Reading the interface of a minibinder against a TetR family regulator

The surface in question is a mostly helical patch on a TetR family transcriptional regulator C-terminal domain-containing protein from Sphingomonadaceae, where leucines and phenylalanines lie among charged side chains. The binder is a 91-residue minibinder. Every structure and binding outcome here is computed, not measured.

Target sequence: MLIVLCLDDIRGKRTTRLFSELWALANHSDFVADRVRIFYQRVHDYIGEYVALLNPALSPDEVHTVALFISASMEGTTPFAGYEKPWAHKMPALTALAAKSLVELAKTVTSRDIAGLPARLD

Starting binder: MRFRDELARAVRPFMRELRRAGLGSPRLFEAMEENPPEFMAMILEILFPDDPRYARLMARLRDASPEERYRLLAEAVAVAAAEVRRYRRRQ

The predicted pose of the binder on its target:
Amino acid sequence: MLIVLCLDDIRGKRTTRLFSELWALANHSDFVADRVRIFYQRVHDYIGEYVALLNPALSPDEVHTVALFISASMEGTTPFAGYEKPWAHKMPALTALAAKSLVELAKTVTSRDIAGLPARLD
Amino acid sequence: MRFRDELARAVRPFMRELRRAGLGSPRLFEAMEENPPEFMAMILEILFPDDPRYARLMARLRDASPEERYRLLAEAVAVAAAEVRRYRRRQ
């Protein structure tokens, strides 16, 4: 399954430092930030193809929101359980949790869920 | 090895062009050097995705011998240096 393969790649590859340094450079360069954005848009589009298959009721914009959440959830493992990180030994458990929870989310989330909390604060 | 020297010679001008463009990061280059050459090519493709030479280089890298990988990466770095120069001219 895609999520399991992606998380196994993160754990087993030295790309953790590459992406950390790329993000650091993006903080100081609009050019790099834009290229990183373009790259992640491709990642979101790819994940979104699977989300749309699993949940045909979602609009394209809703599909992108779910794909973004899945991408963010998987990327969030990198600084903690990526290659040579303190909790790398937990990546198998994180993979199992992600595979269970993110796939179920993709299948069952509704437009109401995605609409979020009312924006009438402040 | 001799092909490693070629890569080092290609990387130096590329680092200079990145620094001149405000994109310099010695730490990013250290991270690229710590990884197999195909990851350096992947980062270059992220930064400069529209050049068809990168797609061809990535395909060739997958089947290349260790010696050929460094030569191909030196070629990729030279392409990237040219693209950084074009980016600078558009600023």

Each mutant is built on, and compared with, the best design so far, called the parent. Target residues are marked as such, and all others belong to the binder. The starting design has no reliably modelled position on the target.

Problem. Could Ala31 to Met with Phe39 to Tyr boost predicted affinity?

Solution. Yes, the computed affinity rises, and this mutant becomes the parent. A defined interface appears. Met31, in the binder's second helix, lies against target Arg17, Leu18 and Glu21. Tyr39, in the third, rests on target Arg14 and Leu18 and hydrogen-bonds to target Arg17. Methionine adds nonpolar reach and tyrosine a hydroxyl, so either or both may help.

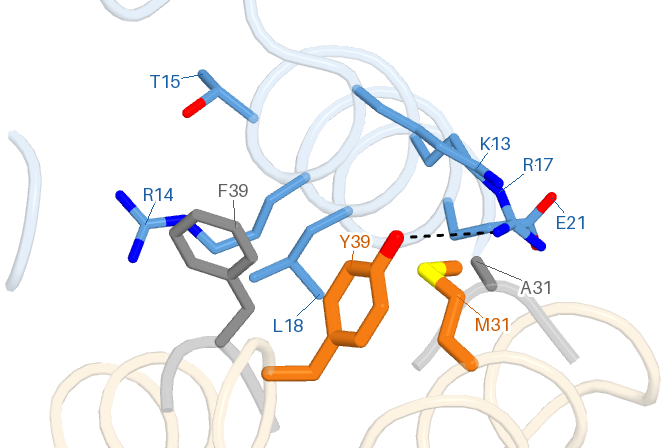
Ala31 to Met and Phe39 to Tyr near target Arg14, Arg17, Leu18 and Glu21, with old side chains gray, new ones orange and target residues blue. Throughout, dashed lines are the polar contacts of just the one model drawn; only those that persist from model to model count as bonds in the text.

Problem. Is the mutant combining Glu30 to Met, Ile43 to Tyr and Phe48 to Leu worth pursuing?

Solution. No, it is predicted to bind worse, and its placement is uncertain. In the parent, Glu30 grazes target Arg17, while Ile43 and Phe48, on the third helix, meet target Leu18 and Phe31 respectively. Reshaping those nonpolar contacts may be the cost, though the three mutations cannot be separated.

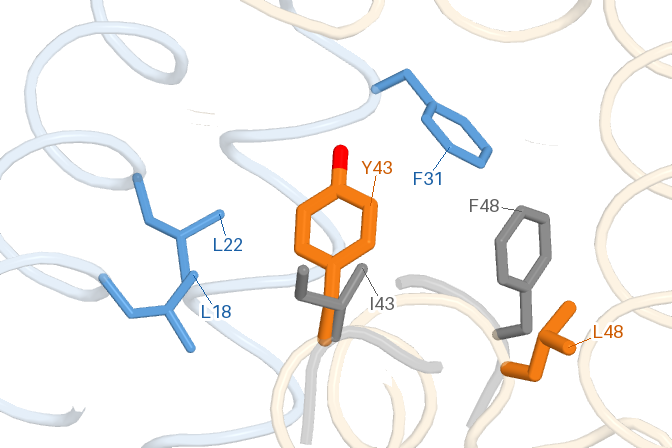
Ile43 to Tyr and Phe48 to Leu near target Leu18, Leu22 and Phe31.

Problem. In what direction, if any, would Ser25 to Thr with Met31 to Gln move predicted binding?

Solution. Downward, with no dependable docking arrangement. The parent's loop residue Ser25 hydrogen-bonds to target Glu21. Threonine keeps a hydroxyl but adds a branch, and glutamine brings a polar amide to where methionine covered target Leu18. Either could upset the fit.

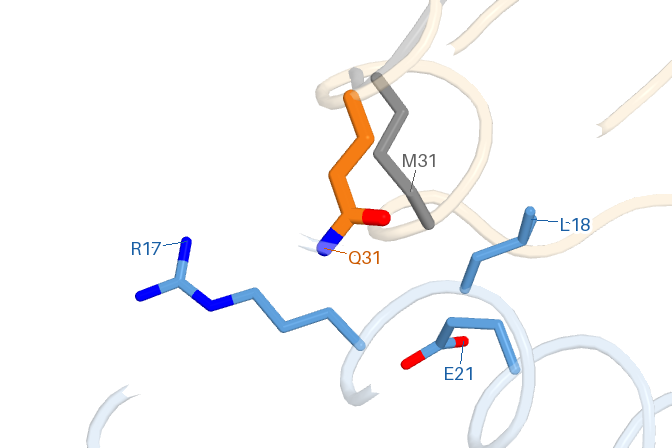
Met31 to Gln near target Arg17, Leu18 and Glu21.

Problem. Would you expect Gly24 to Phe to loosen the binder's hold?

Solution. Yes, the modelled hold loosens, and the binder's position becomes unclear. Gly24 sits in a loop, just brushing target Leu25. A ring might seem a good partner for leucine, but it may lack room, or the loop may need backbone angles that glycine adopts most easily.

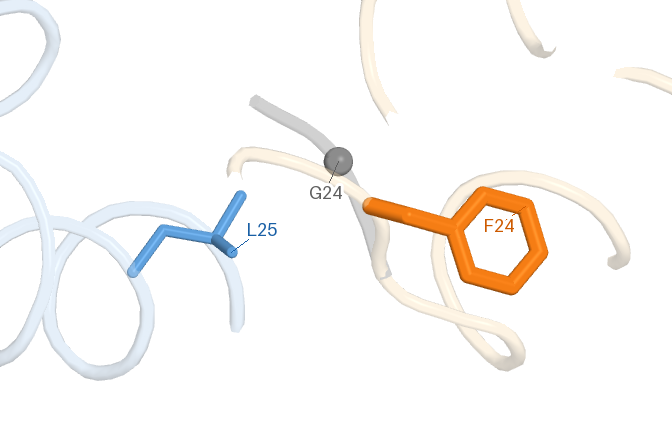
Gly24 to Phe beside target Leu25.

Problem. Do Arg27 to Trp, Glu30 to Gly and Tyr39 to Arg leave the target bound more firmly in the prediction?

Solution. No, far less firmly by prediction, with no trustworthy complex. The mutations remove the Arg27 side chain that lay against target Glu21, put flexible glycine in the second helix, and replace Tyr39 with a positive charge beside target Arg14 and Arg17. Each is a plausible liability.

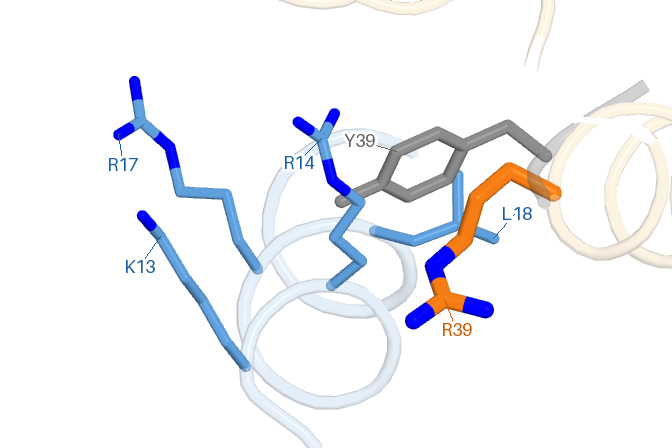
Tyr39 to Arg near target Lys13, Arg14, Arg17 and Leu18.

Problem. Could Leu28 to Arg with Tyr87 to Phe raise predicted affinity?

Solution. No, predicted binding falls greatly, and the mutant cannot be placed with confidence. Leu28, in the second helix, lightly touches target Leu18, Glu21 and Leu25, and a charge may be unwelcome between those leucines. Tyr87, in the fifth helix, rests on target Phe31, and losing its hydroxyl may also contribute.

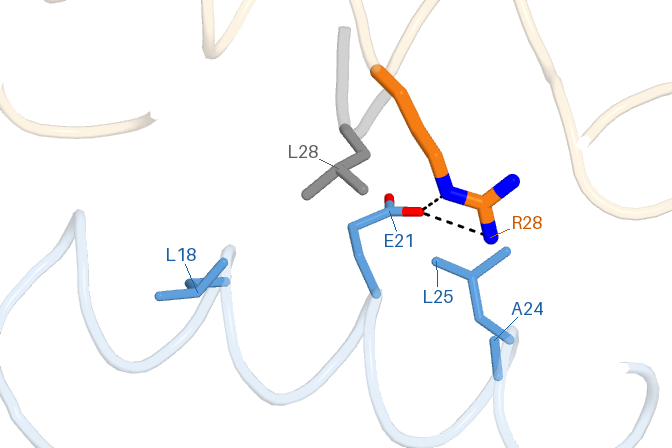
Leu28 to Arg near target Leu18, Glu21 and Leu25.

Problem. Is the Leu23 to Ile mutant worth pursuing for binding?

Solution. Yes, it is predicted to bind better and becomes the parent. Both side chains reach from their loop to target Phe31. The new contacts lie elsewhere: Leu47 meets target Val32, and Pro49 leans on target Ile38 while its backbone hydrogen-bonds to target Arg42. Isoleucine's earlier branch may subtly reseat the binder.

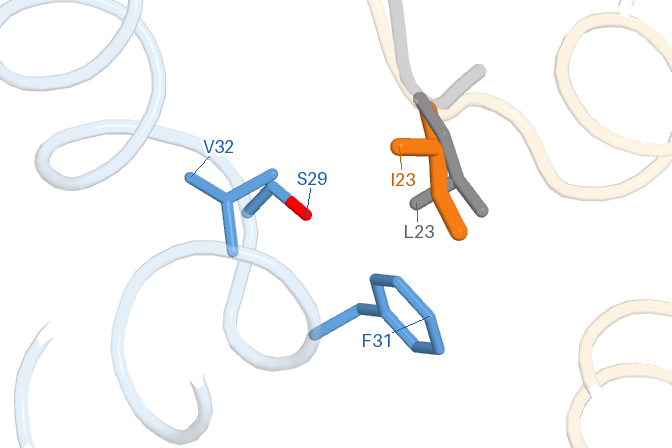
Leu23 to Ile near target Ser29, Phe31 and Val32.

Problem. Which way, if any, would Glu38 to Asn move predicted binding?

Solution. It stays about level, so the parent stands. Either residue, on the third helix, lies against target Arg14, which suggests that a negative charge is unnecessary here. A salt bridge from Asp50 to target Arg42 disappears without evident net cost.

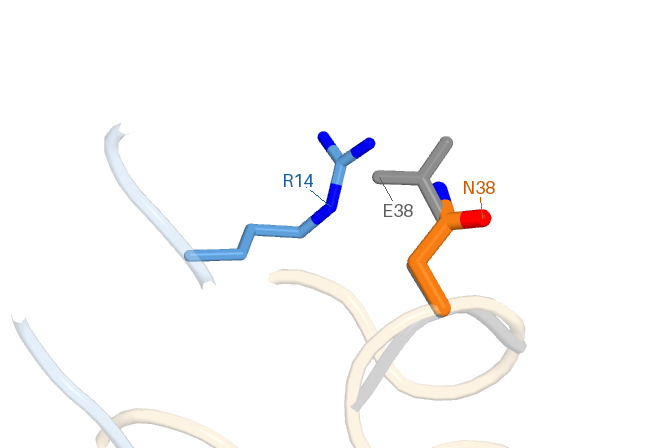
Glu38 to Asn beside target Arg14.

Problem. Would you expect Arg27 to Lys with Glu38 to Val to weaken the hold?

Solution. No, the computed hold is about the same, and the parent is kept. Lys27 still touches target Glu21 but lacks the salt bridge that Arg27 makes in this parent. Val38 keeps the contact with target Arg14, and Leu47 shifts from target Val32 to target Arg35. Both mutated sites seem tolerant.

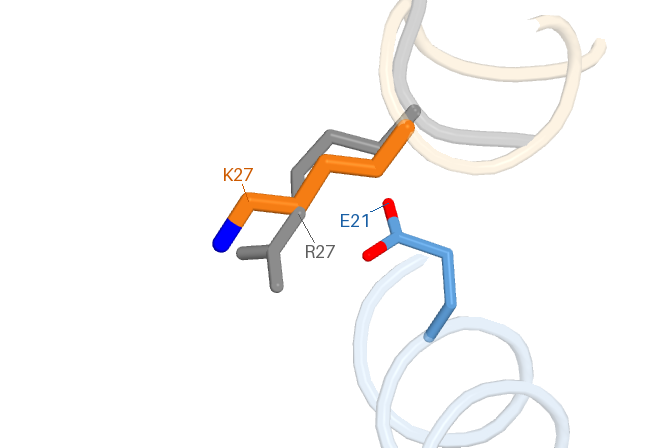
Arg27 to Lys beside target Glu21.

Problem. Is the target predicted to be held more firmly after Ile23 to Ser and Met31 to Ile?

Solution. No, predicted binding is far weaker, and no reliable pose remains. Serine offers little nonpolar surface to target Phe31, and short, branched isoleucine may not span target Arg17, Leu18 and Glu21 as methionine does. The blame cannot be divided.

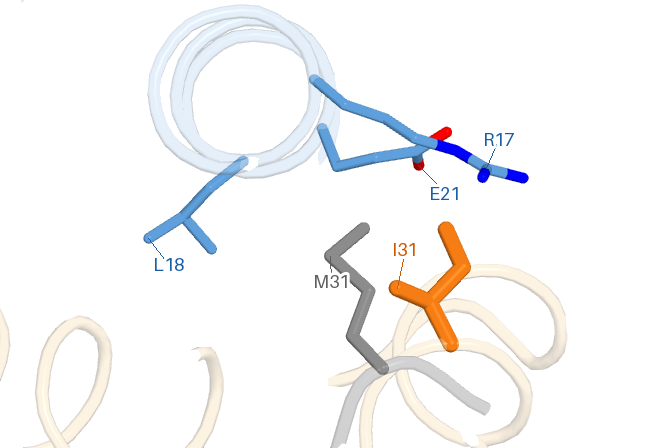
Met31 to Ile near target Arg17, Leu18 and Glu21.

Problem. Could Leu28 to Ala strengthen predicted binding?

Solution. No, it is expected to weaken binding sharply, and the docking becomes uncertain. In this parent Leu28 sits against target Leu25, which alanine's methyl group can hardly reach. Together with the arginine mutant, this suggests a need for a sizeable nonpolar side chain, whether for the contact itself or to brace the binder's fold.

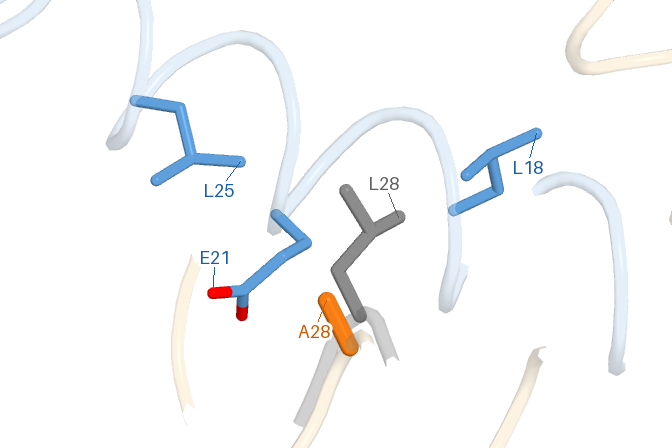
Leu28 to Ala, laid onto the parent's pose, near target Leu18, Glu21 and Leu25.

Problem. Is the mutant carrying Asn35 to Asp, Glu38 to Asn and Arg56 to Glu worth pursuing?

Solution. Yes, it is predicted to bind better, and all three mutations carry forward. Loop residue Asn35 only skimmed target Arg14, whereas Asp35 forms a salt bridge with it. Asn38 stays against that arginine, and Met42 loses touch with target Thr15. Position 56, in the fourth helix, has no lasting target contact either way. Since Asn38 alone changed little, the salt bridge is an attractive explanation, but an indirect effect of Glu56 remains possible.

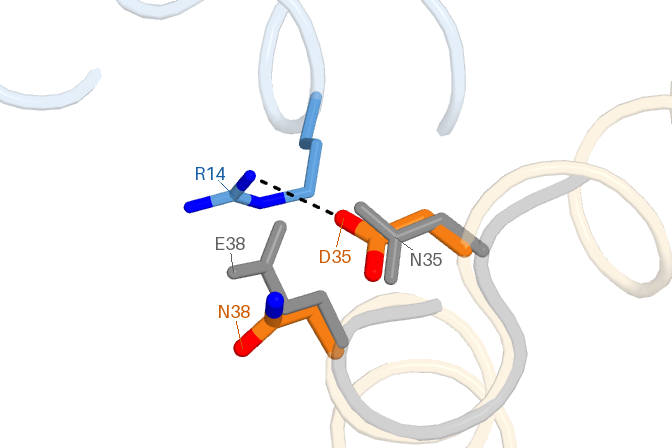
Asn35 to Asp and Glu38 to Asn beside target Arg14.

Problem. In what direction, if any, would Pro49 to Gly with Tyr54 to Val shift predicted binding?

Solution. Upward, making this the parent. Gly49 gives up proline's contact with target Ile38 and its backbone hydrogen bond to target Arg42, which it now only grazes. Glu45 instead engages that arginine through a salt bridge and a backbone hydrogen bond, and Met42 regains target Thr15. A freer loop may allow this, though position 54, without steady target contact before or after, could act through the fold.

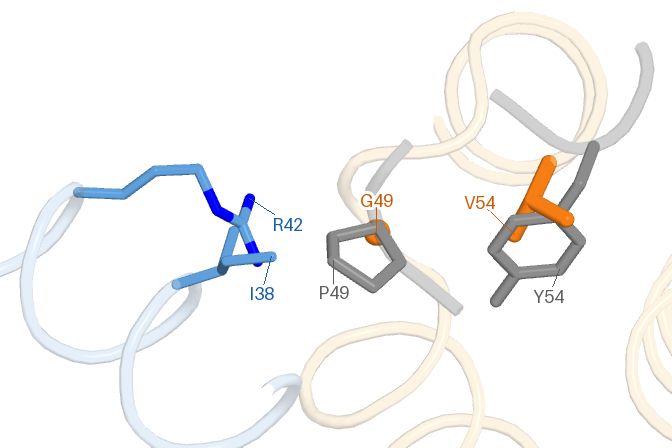
Pro49 to Gly and Tyr54 to Val, with target Ile38 and Arg42.

Problem. Would you expect Glu34 to Trp to loosen the hold?

Solution. Yes, it loosens in the prediction. Glu34, on the second helix, forms a salt bridge with target Arg17, while tryptophan finds no stable contact. Tyr39 also loses its hydrogen bond to that arginine, suggesting that the two polar interactions support each other.

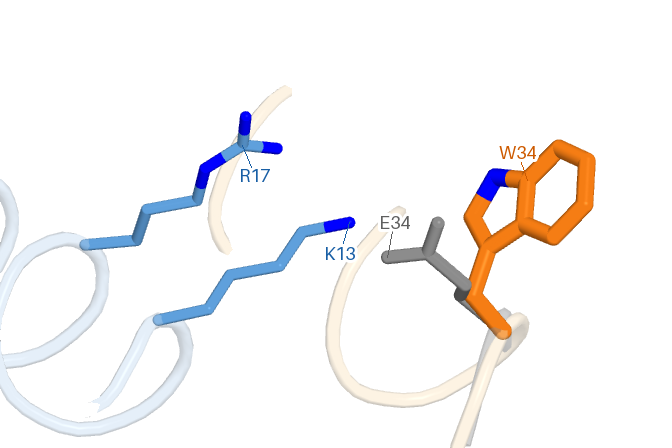
Glu34 to Trp near target Lys13 and Arg17.

Problem. Are Ser25 to Val and Tyr87 to Phe expected to leave the target more firmly bound?

Solution. No, less firmly, as modelled. Valine cannot make serine's hydrogen bond to target Glu21, while Phe87 keeps the contact with target Phe31. Ile23 gains target Leu25 and Val32, and Asp50 pairs with target Arg35, yet these do not compensate. The lost hydrogen bond is the visible suspect, although Phe87 has now appeared in two mutants predicted to be weaker.

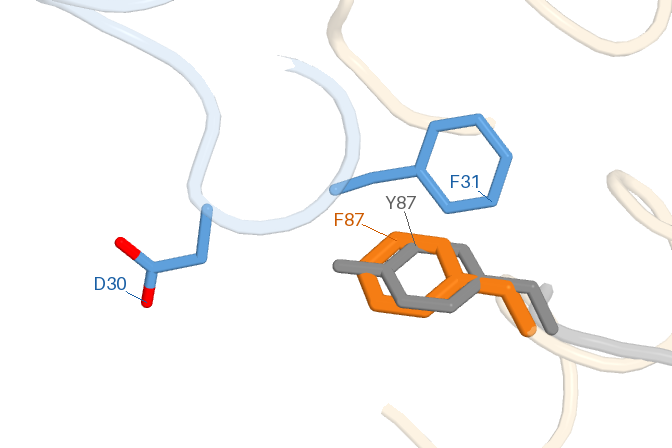
Tyr87 to Phe near target Asp30 and Phe31.

Problem. Could Met31 to Tyr, Leu47 to Ile and Phe48 to Tyr boost computed affinity?

Solution. No, they are predicted to reduce it. Tyr31 touches only target Arg17, giving up target Leu18 and Glu21. Ile47 keeps its contacts with target Arg35 but trades target Leu22 for target Phe31, which Tyr48 scarcely reaches. Asp50 gains a salt bridge to target Arg35 as Glu83 loses one. Leu28 also leaves target Leu25, and Tyr39 loses its hydrogen bond. Such widespread change suggests a poorer fit without singling out a mutation.

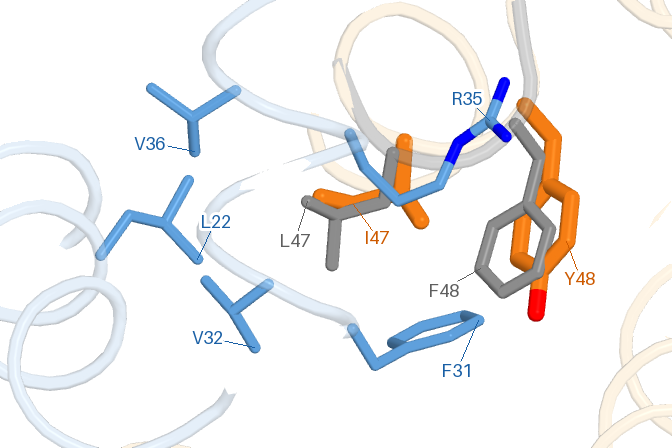
Leu47 to Ile and Phe48 to Tyr near target Leu22, Phe31 and Arg35.

Problem. Is the Phe48 to Val mutant worth pursuing?

Solution. No, it is expected to bind worse. Valine loses the contact with target Phe31 and merely brushes target Arg35, while Leu47 leaves target Leu22. Val84 now meets target Phe31 and Asp50 pairs with target Arg35, but neither appears to replace the ring. Since leucine and tyrosine also appeared in mutants modelled as weaker, phenylalanine's particular shape may matter.

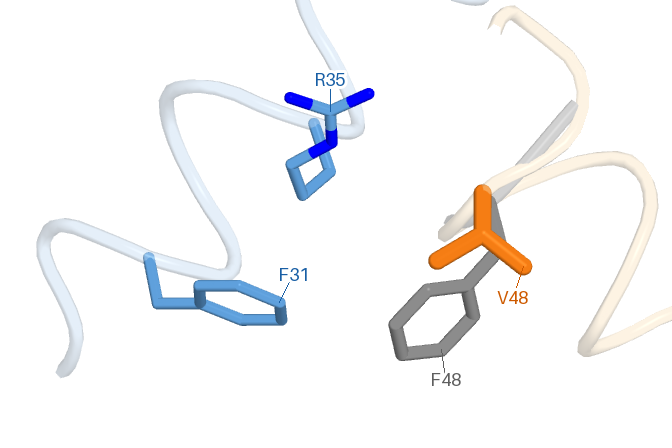
Phe48 to Val near target Phe31 and Arg35.

Problem. Which way, if any, would Asp35 to Asn with Phe48 to Gly move predicted binding?

Solution. Steeply downward. Neutral Asn35 loses the salt bridge to target Arg14. Gly48, like valine, lets go of target Phe31, and Leu47 again leaves target Leu22. Val84 reaches target Phe31, Ile46 reaches target Val36, and the Gly49 backbone bonds to target Arg42, to little avail. The steeper fall than with valine could reflect the lost charge, glycine in a helix, or both.

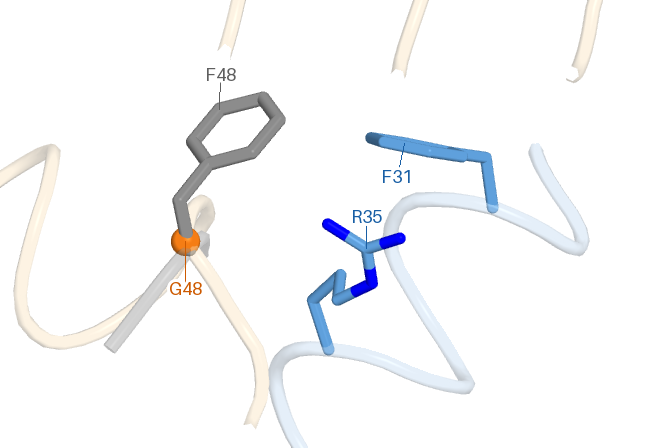
Phe48 to Gly near target Phe31 and Arg35.

Problem. Would you expect Leu47 to Phe with Tyr87 to Arg to loosen the hold?

Solution. Yes, the predicted hold loosens. Phe47 keeps leucine's contacts with target Leu22 and Arg35 and adds target Phe31, but Phe48 loses that ring and Arg87 hardly touches it. Target Arg35 exchanges its salt bridge with Glu83 for one with Asp50 and gains a bond to the Ile46 backbone, while Asp50 leaves target Ile38. The larger residue may displace its neighbour, or arginine may cover target Phe31 poorly.

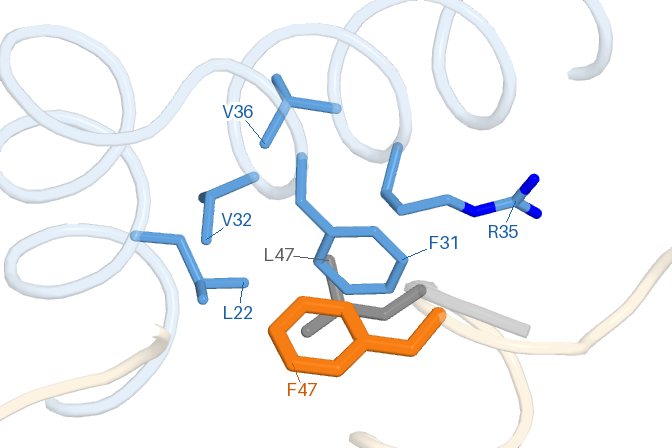
Leu47 to Phe near target Leu22, Phe31 and Arg35.

The best design overall is the parent established by Pro49 to Gly and Tyr54 to Val. It also carries Leu23 to Ile, Ala31 to Met, Asn35 to Asp, Glu38 to Asn, Phe39 to Tyr and Arg56 to Glu. It is predicted to bind far better than the start, with a confidently modelled interface.

Final binder: MRFRDELARAVRPFMRELRRAGIGSPRLFEMMEEDPPNYMAMILEILFGDDPRVAELMARLRDASPEERYRLLAEAVAVAAAEVRRYRRRQ

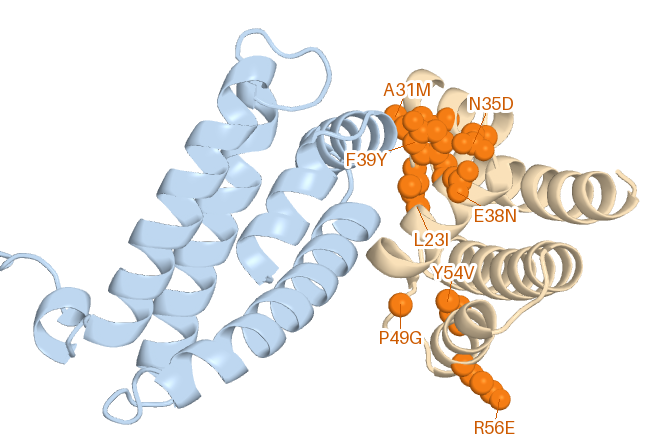
The whole final complex, with the target pale blue, the binder pale orange and side chains that differ from the start as orange spheres.

The predictions favor a closely fitted nonpolar centre. Ile23, Phe48 and Tyr87 gather around target Phe31, Leu28 covers target Leu25, and Met31, Met42 and Ile43 cover target Leu18. Ile46 and Leu47 meet target Leu22, with Ile46 also touching target Phe19 and Phe39. Single mutations give the clearest support for isoleucine at 23, leucine at 28 and phenylalanine at 48.

Around that centre, the predictions favor acidic partners for the target's arginines: Asp35 for target Arg14, Glu34 for target Arg17, Glu83 for target Arg35 and Glu45 for target Arg42. The hydroxyls of Tyr39 and Ser25 suit target Arg17 and Glu21 respectively. Position 38 accepts varied side chains, and position 27 appears to take either arginine or lysine.

They disfavor shrinking Leu28 or Phe48 and putting bulky rings at Gly24 or Glu34. Less certainly, because those mutations came in combination, they disfavor replacing Met31, Ser25 or Leu47. New contacts elsewhere often fail to repay the loss of a well-fitted one.